# Shaping a nanobody against the flagellar protein FlaF

A lone tyrosine sits among the leucines, lysines and small polar residues of a mostly helical surface on FlaF, a flagellar protein from an unclassified Hyphomicrobiales bacterium. This surface is the target of a 125-residue nanobody. All structures and binding outcomes here are computed, not measured.

Target sequence: MSYGVSAYSKAKTTAELSPRELEATLLMKGAAKLESVKRDWDVRKGMDDALAYNRKLWTILVTSATDPTNPLPRKAKEDFGKLGVFVLQSLISLAAEPKIEQVNRLIEINATVASGLRN

Starting nanobody: QVQLVESGGGSVQAGGSLRLSCAASGNVSGLTYMGWFRQGPGKEREGVASILIALGSTYYTDSVKGRFTISQDNAKNTIYLQMNSLKPEDTAMYFCAGGKLLHRWTLKPETYDYWGRGTQVTVSS

The two are predicted to dock like this:
């Protein structure tokens, strides 16, 4: 965890944050929403919101990552597209049949992709 | 092809408020983000606020945080900028802009694909 005031000032100056940093923030929010659902698995408060947020996020992530103008290498685009399909299918499955272990997998995927974007 | 039309500009005394609107038309299904930019006399165009259409996530330049609020009405393909506590420094031509790809989402004008013609905001002391 970085410092408060100086990080705040740098964040103000970097209101021009890179797209990768912004995408990572969105992914971490998606993970946090899923993590919150696990807090009381019998109730799963916020499950619909977590699933909807992640579905919308991954839809626009895949569209962006697989666009021909995206500078990523072709193999990276193809691999990310396959991951995106898996995530979107998993979100549909969770809506029909909630499984905590699948929620854990999606949290990990969001966090791992976010970490890779920041590096 | 997307057309963006701004409205709601005008003159107001310092401390006042204005609400800008930007209606999008044409092939709007491809828009991922929209935002507001401004250009004051003798200055470069700068980003003010932006919103992700699907997610509602917002991003503001520091000088307007707490005073300006970007919002949307997706049924009308319209975004808004509520500008409160206006200062003479906010005087500028305000432009609506839109972009297609999430990986390009920023407050920098070069990452936006579509632009409106602008609406003037003048804040007198």
């Amino acid at each position: 965890m970085s410092y408060g005031v100086s990080a705040y000032s740098k964040a103000k100056t970097t209101a021009e944050l890179s797209p990768r940093e912004l995408e990572a923030t969105l992914l971490m929010k998606g993970a946090a929403k899923l993590e919150s659902v696990k807090r009381d698995w019998d109730v799963r408060k916020g499950m619909d919101d977590a699933l909807a947020y992640n579905r919308k996020l991954w839809t626009i992530l895949v569209t962006s990552a697989t666009d021909p103008t995206n500078p990523l290498p072709r193999k990276a685009k193809e691999d990310f597209g396959k991951l995106g399909v898996f995530v979107l299918q998993s979100l549909i499955s969770l809506a029909a049949e909630p499984k905590i272990e699948q929620v854990n997998r999606l949290i990990e995927i969001n966090a791992t992709v976010a970490s890779g974007l920041r590096n | 092809q997307v057309q963006l039309v701004e409205s709601g500009g005008g003159s107001v005394q310092a401390g006042g408020s204005l609400r800008l609107s930007c209606a999008a038309s044409g092939n709007v299904s491809g828009l991922t983000y929209m935002g507001w930019f401004r250009q004051g006399p003798g200055k470069e165009r700068e980003g003010v606020a932006s919103i992700l259409i699907a997610l509602g996530s917002t991003y503001y330049t520091d000088s307007v945080k707490g005073r300006f609020t970007i919002s949307q009405d997706n049924a009308k393909n319209t975004i808004y900028l509520q500008m409160n506590s206006l200062k003479p420094e906010d005087t500028a031509m305000y432009f609506c802009a839109g972009g297609k790809l999430l990986h390009r989402w920023t407050l920098k004008p070069e990452t936006y694909d579509y632009w409106g013609r602008g609406t003037q905001v003048t804040v007198s002391s």

Numbering runs sequentially along each chain, without an antibody scheme, and every substitution is in the binder.

At the start, the binder's CDR2 loop sets L55 against target L26, Y53, K56, L57 and I60, while binder Y59 lies on target A15, L17 and L22 and hydrogen-bonds to the target backbone. CDR3 contributes L101, L102, H103, W105 and T106.

## 1. H103L and K108R

Together, H103L and K108R probably impair binding severely. Binder H103 hydrogen-bonds to target E23 and S64 through its backbone, while its side chain bonds to S64 and rests on N70. Binder K108, also in CDR3, has no steady partner. The candidate cannot be placed reliably on FlaF, so its new contacts are unknown. Leucine's inability to make a side-chain hydrogen bond is one possible cause.

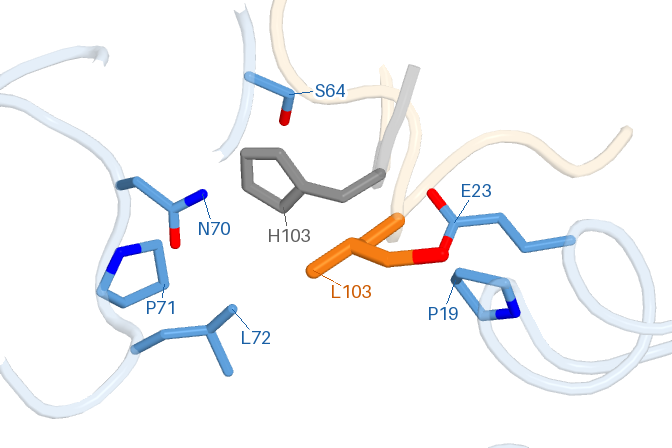
H103L is shown near target E23, S64 and N70, with the old side chain gray, the new one orange and target residues blue. In every panel, a dashed line is a polar contact in that particular model; the text goes by what most predictions agree on, which may be fewer bonds.

## 2. H103S and T106W

With H103S and T106W, the binder is predicted to be a far weaker hit than the start. Binder T106 normally rests on target P19, but this candidate has no dependable bound arrangement. A bulky tryptophan might crowd that proline, although its effect cannot be separated from the loss of the histidine.

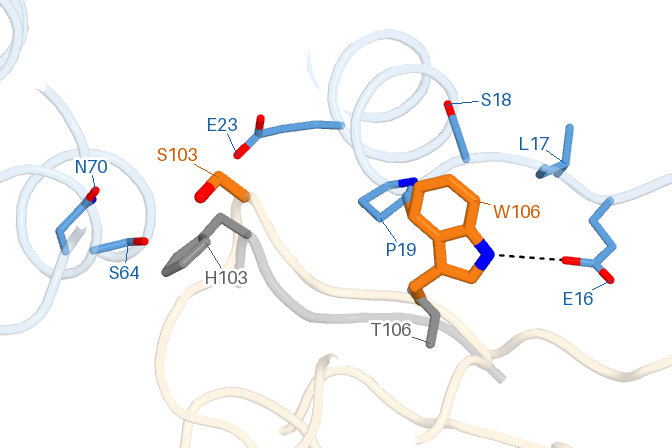
T106W and H103S are shown with target P19, E23, S64 and N70.

## 3. H103S and W105F

In the model, H103S and W105F leave the binder about as sticky as before. Serine keeps the backbone and side-chain hydrogen bonds to target S64 but loses E23 and N70. Phenylalanine covers target L22, as tryptophan does, and adds L17. Neither original side chain appears essential, which makes T106W the likelier problem in candidate 2. The start remains the best design so far.

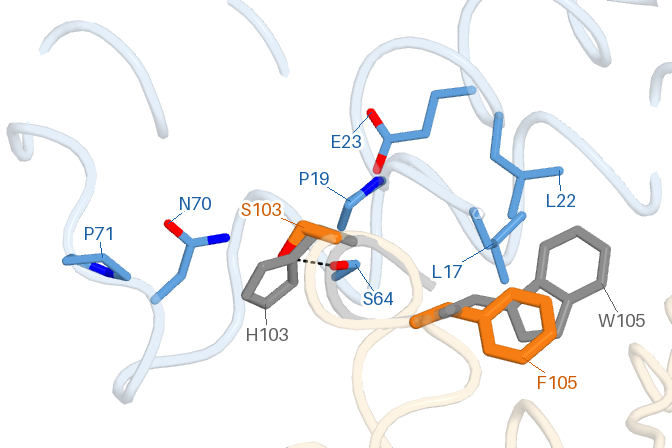
H103S and W105F are shown with target L17, L22, S64 and N70.

## 4. L55F and L102H

Introduced together, L55F and L102H are a large predicted setback. Binder L55 nestles among nonpolar groups around target L57, and binder L102 lies against target E23, I60 and L61. No convincing complex emerges with the new residues. Rigid rings may fit poorly where leucines sit, and histidine also adds polarity.

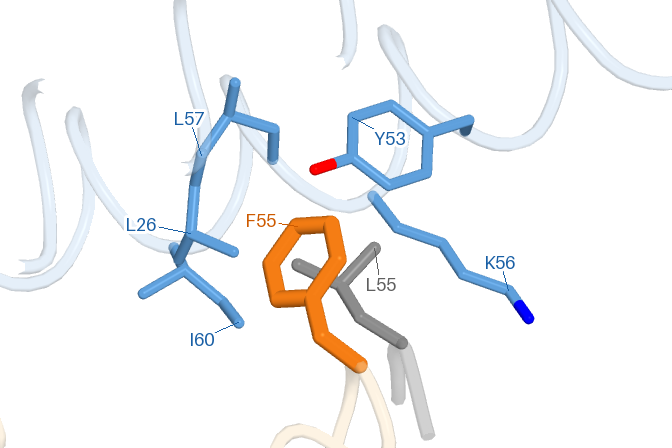
L55F is shown among target L26, Y53, K56, L57 and I60.

## 5. L102V and L107Y

If L102V and L107Y are introduced, binding is expected to weaken sharply, and the new contacts cannot be read with confidence. Valine is hydrophobic but shorter than leucine, so it may fall short of target I60 and L61. Binder L107, in CDR3, only grazes target A15, though a larger tyrosine could still disturb the loop.

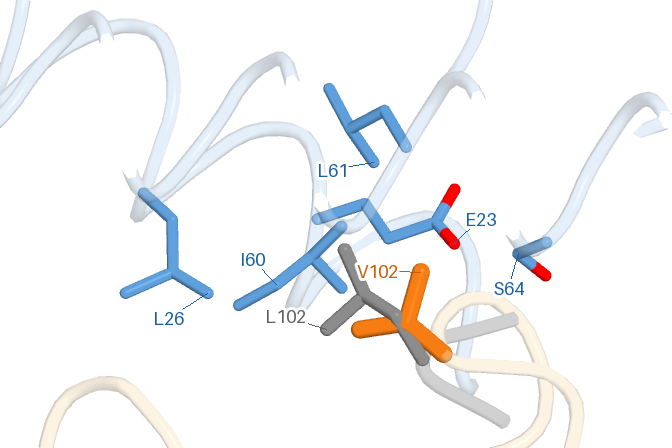
L102V is shown with target E23, I60 and L61.

## 6. L55F and T106M

L55F with T106M probably does great harm to binding. The original residues touch the patch around target L57 and target P19, respectively, whereas the candidate finds no settled position. Both candidates carrying F55 fare badly, suggesting limited room for a ring, but each has a second substitution that could be responsible.

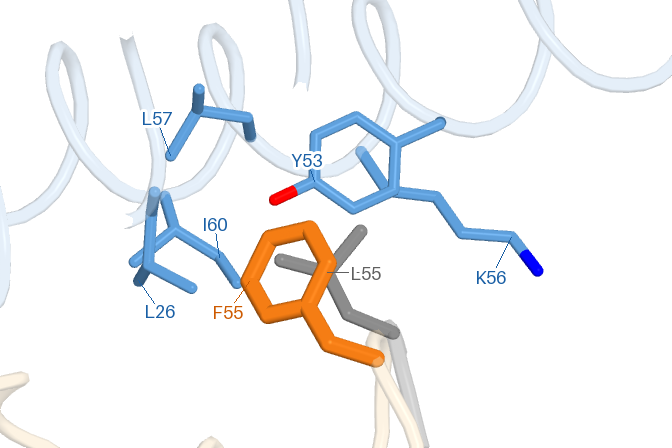
L55F is shown beside target L26, Y53, L57 and I60.

## 7. L102V and W105H

The binder with L102V and W105H is a much weaker predicted hit than the best design so far. Its placement is uncertain, so only the old contacts can guide us. Valine shortens the reach toward target I60, and histidine offers target L22 a smaller, more polar ring. Either could erode hydrophobic packing.

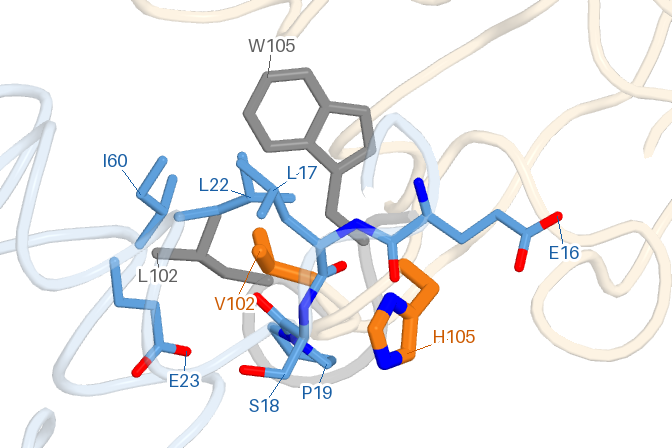
L102V and W105H are overlaid on the earlier design's pose, near target L22, E23 and I60.

## 8. T32Y and L102G

T32Y and L102G render the modelled binder far less sticky, with no trustworthy binding geometry. Glycine removes the side chain that meets target E23, I60 and L61, and may loosen CDR3. In CDR1, binder T32 just brushes target I60, and tyrosine adds bulk that might not fit.

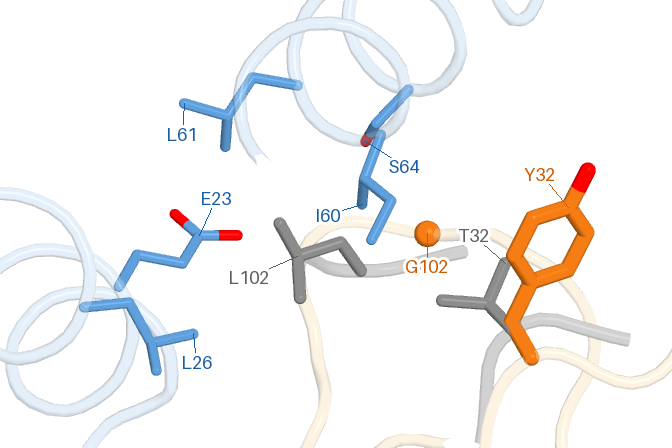
L102G and T32Y are shown with target E23, I60 and L61.

## 9. L101N and H103L

In this binder, L101N and H103L are a major setback for predicted binding. Binder L101 originally leans on target D67, a plausible partner for asparagine too, but the new complex is too uncertain to tell. As in candidate 1, leucine at 103 cannot offer target S64 a side-chain hydrogen bond, a possible shared cause.

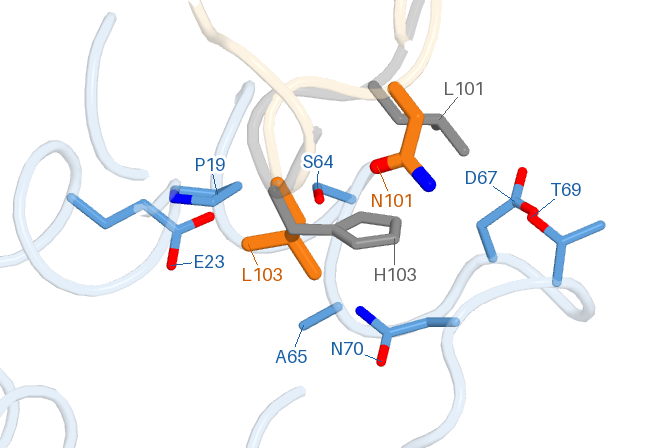
H103L and L101N are overlaid on the earlier design's pose, near target S64, D67 and N70.

## 10. S57D and T111S

If S57D and T111S are introduced, binding is expected to improve greatly. In CDR2, binder S57 only skims target L26. Aspartate lies against target L26, K29 and Y53, forming a salt bridge with the lysine and a hydrogen bond with the tyrosine. Binder position 111, in CDR3, has no steady contact before or after, so the new carboxylate is the likelier explanation, though it is not tested alone. Both substitutions are carried forward.

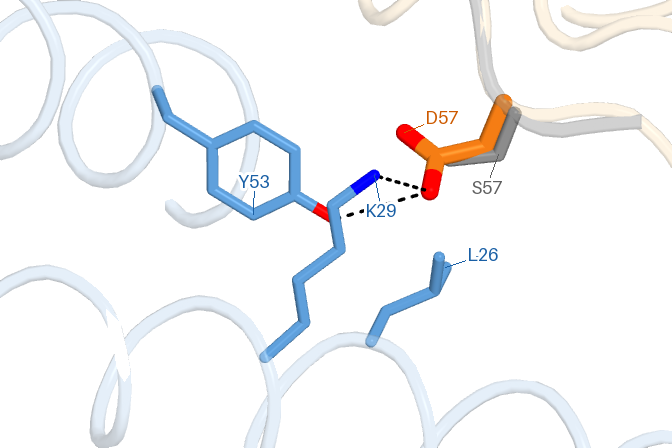
S57D is shown with target L26, K29 and Y53.

## 11. H103D and K108R

H103D and K108R probably weaken binding drastically. In the best design so far, binder H103 hydrogen-bonds to target S64 and N70, and binder K108 lightly touches target E16. The candidate yields no reliable complex. Aspartate can accept hydrogen bonds, but its charge may be unwelcome near target E23. A contribution from K108R cannot be excluded.

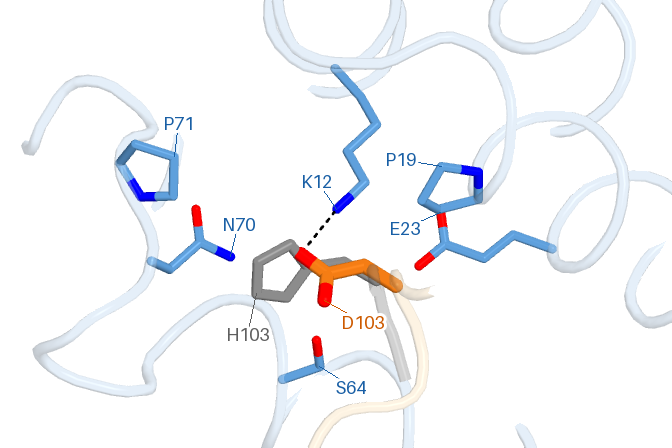
H103D is shown with target E23, S64 and N70.

## 12. L52I and D57E

With L52I and D57E, the binder is predicted to be a far stronger hit than the best design so far. Glutamate keeps the same packing, the salt bridge to target K29 and the hydrogen bond to target Y53. Also in CDR2, position 52 trades packing against target L26 for glancing contact with L22 and I60. These contacts do not explain so large a gain, though glutamate's extra length might ease the geometry. Both substitutions are kept.

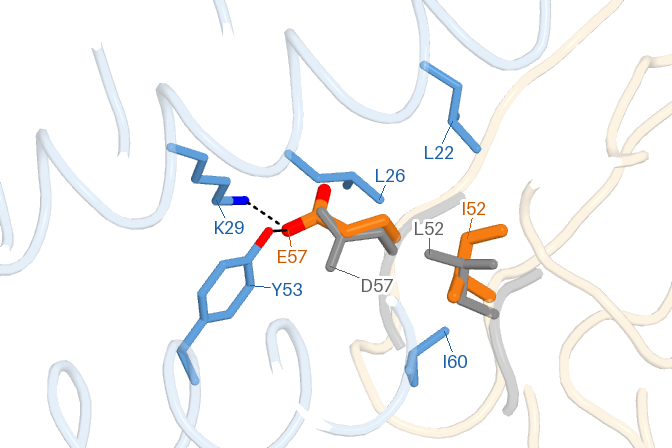
D57E and L52I are shown with target L22, L26, K29, Y53 and I60.

## 13. T32V and L101N

Added to this binder, T32V and L101N are a roughly neutral change for predicted binding. Valine, like threonine, hardly reaches target I60. Asparagine replaces packing against target D67 with a hydrogen bond, and binder H103 gains a bond to target T69. Extra hydrogen bonds need not bring a net benefit, perhaps because these groups can already bond to water. The tolerance of N101 also points toward H103L in candidate 9. Neither substitution is kept.

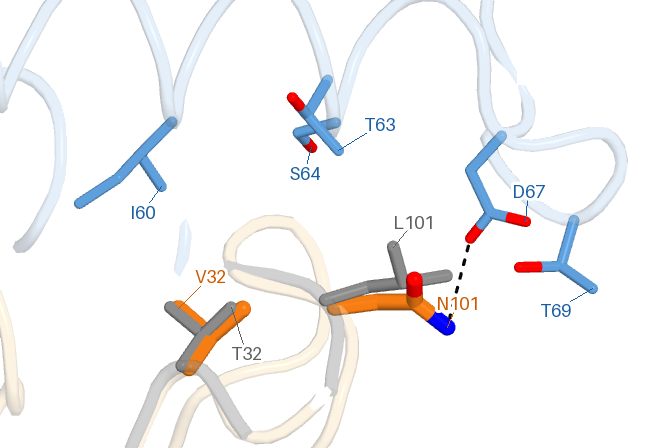
L101N and T32V are shown with target I60, D67 and T69.

## 14. L55S and L107V

If L55S and L107V are introduced, computed binding falls steeply and the binder has no clear placement. Serine is probably too small and polar to replace leucine among target L26, Y53, L57 and I60. Binder L107 has only marginal contact with target A15, making it the less obvious suspect.

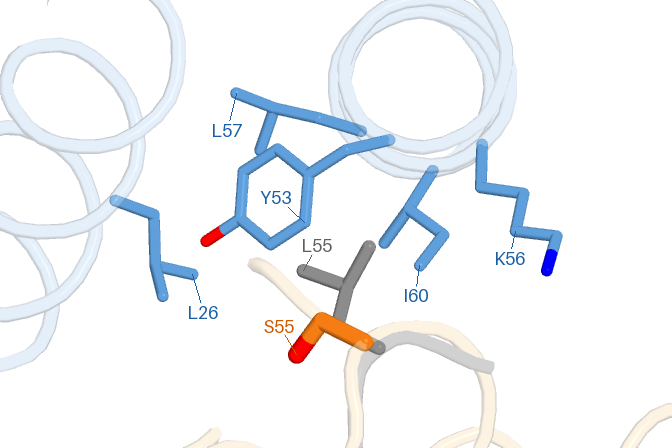
L55S is overlaid on the earlier design's pose, among target L26, Y53, K56, L57 and I60.

## 15. L102N and W105F

L102N and W105F probably impair binding heavily, leaving no credible complex to inspect. In the best design so far, binder L102 meets target L22, E23, L26 and I60, while binder W105 covers target L17 and L22. Since candidate 3 tolerates F105, the likelier cause is a polar amide at 102 in largely hydrophobic surroundings.

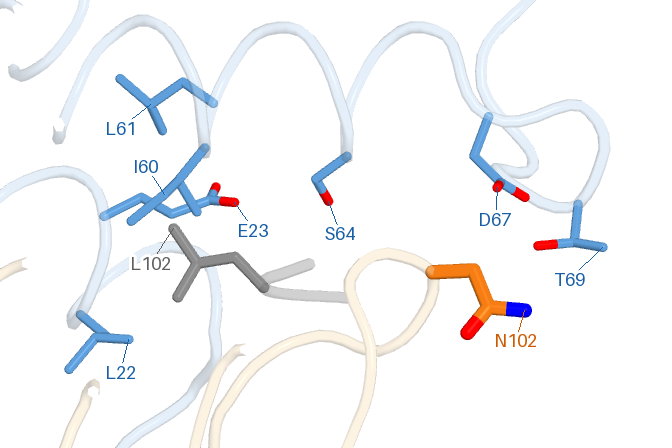
L102N is overlaid on the earlier design's pose, near target L22, E23 and I60.

## 16. T32L and W105G

The binder with T32L and W105G is modelled as a far weaker hit, and its contacts are unresolved. Glycine strips away the aromatic cover over target L17 and L22 and may make CDR3 more flexible. Leucine at binder position 32 could also crowd target I60.

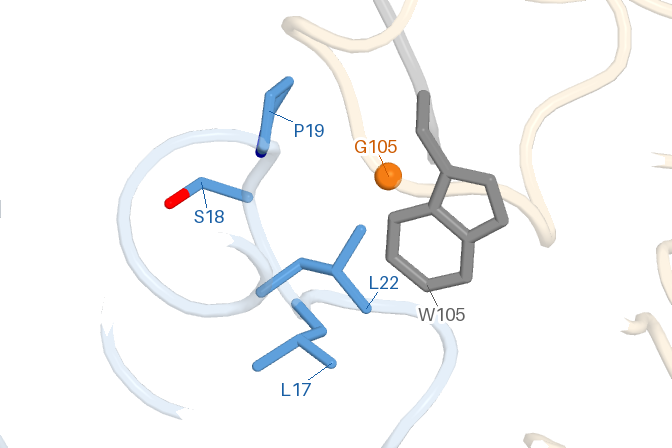
W105G is overlaid on the earlier design's pose, near target L17, P19 and L22.

## What FlaF wants from a binder

The best design overall is candidate 12. It carries L52I, S57E and T111S relative to the start and is predicted to bind far better, with a confidently modelled interface.

Final nanobody: QVQLVESGGGSVQAGGSLRLSCAASGNVSGLTYMGWFRQGPGKEREGVASIIIALGETYYTDSVKGRFTISQDNAKNTIYLQMNSLKPEDTAMYFCAGGKLLHRWTLKPESYDYWGRGTQVTVSS

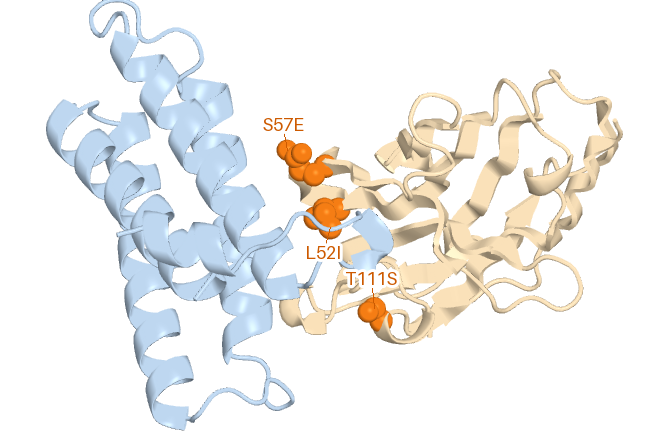
The final complex is shown with the target pale blue, the binder pale orange and the side chains that differ from the start as orange spheres.

The predictions favor a hydrophobic center, with binder leucines at 55 and 102 against the helical surface around target L26 and I60. Aromatic residues at binder 59 and 105 cover target L17 and L22, and a compact threonine at 106 rests on target P19.

Around that center, they favor matched polar groups. Binder position 57 suits an acidic side chain, glutamate in the best design, that reaches target K29 and Y53. Position 103 suits histidine or serine, bonding to target S64, while 101 accepts leucine or asparagine beside target D67.

The predictions argue against replacing either central leucine with a ring or a smaller or polar residue. They also disfavor leucine or aspartate at 103, histidine or glycine at 105, and bulky residues at 106. Because every candidate pairs two substitutions, these preferences for individual positions remain inferences.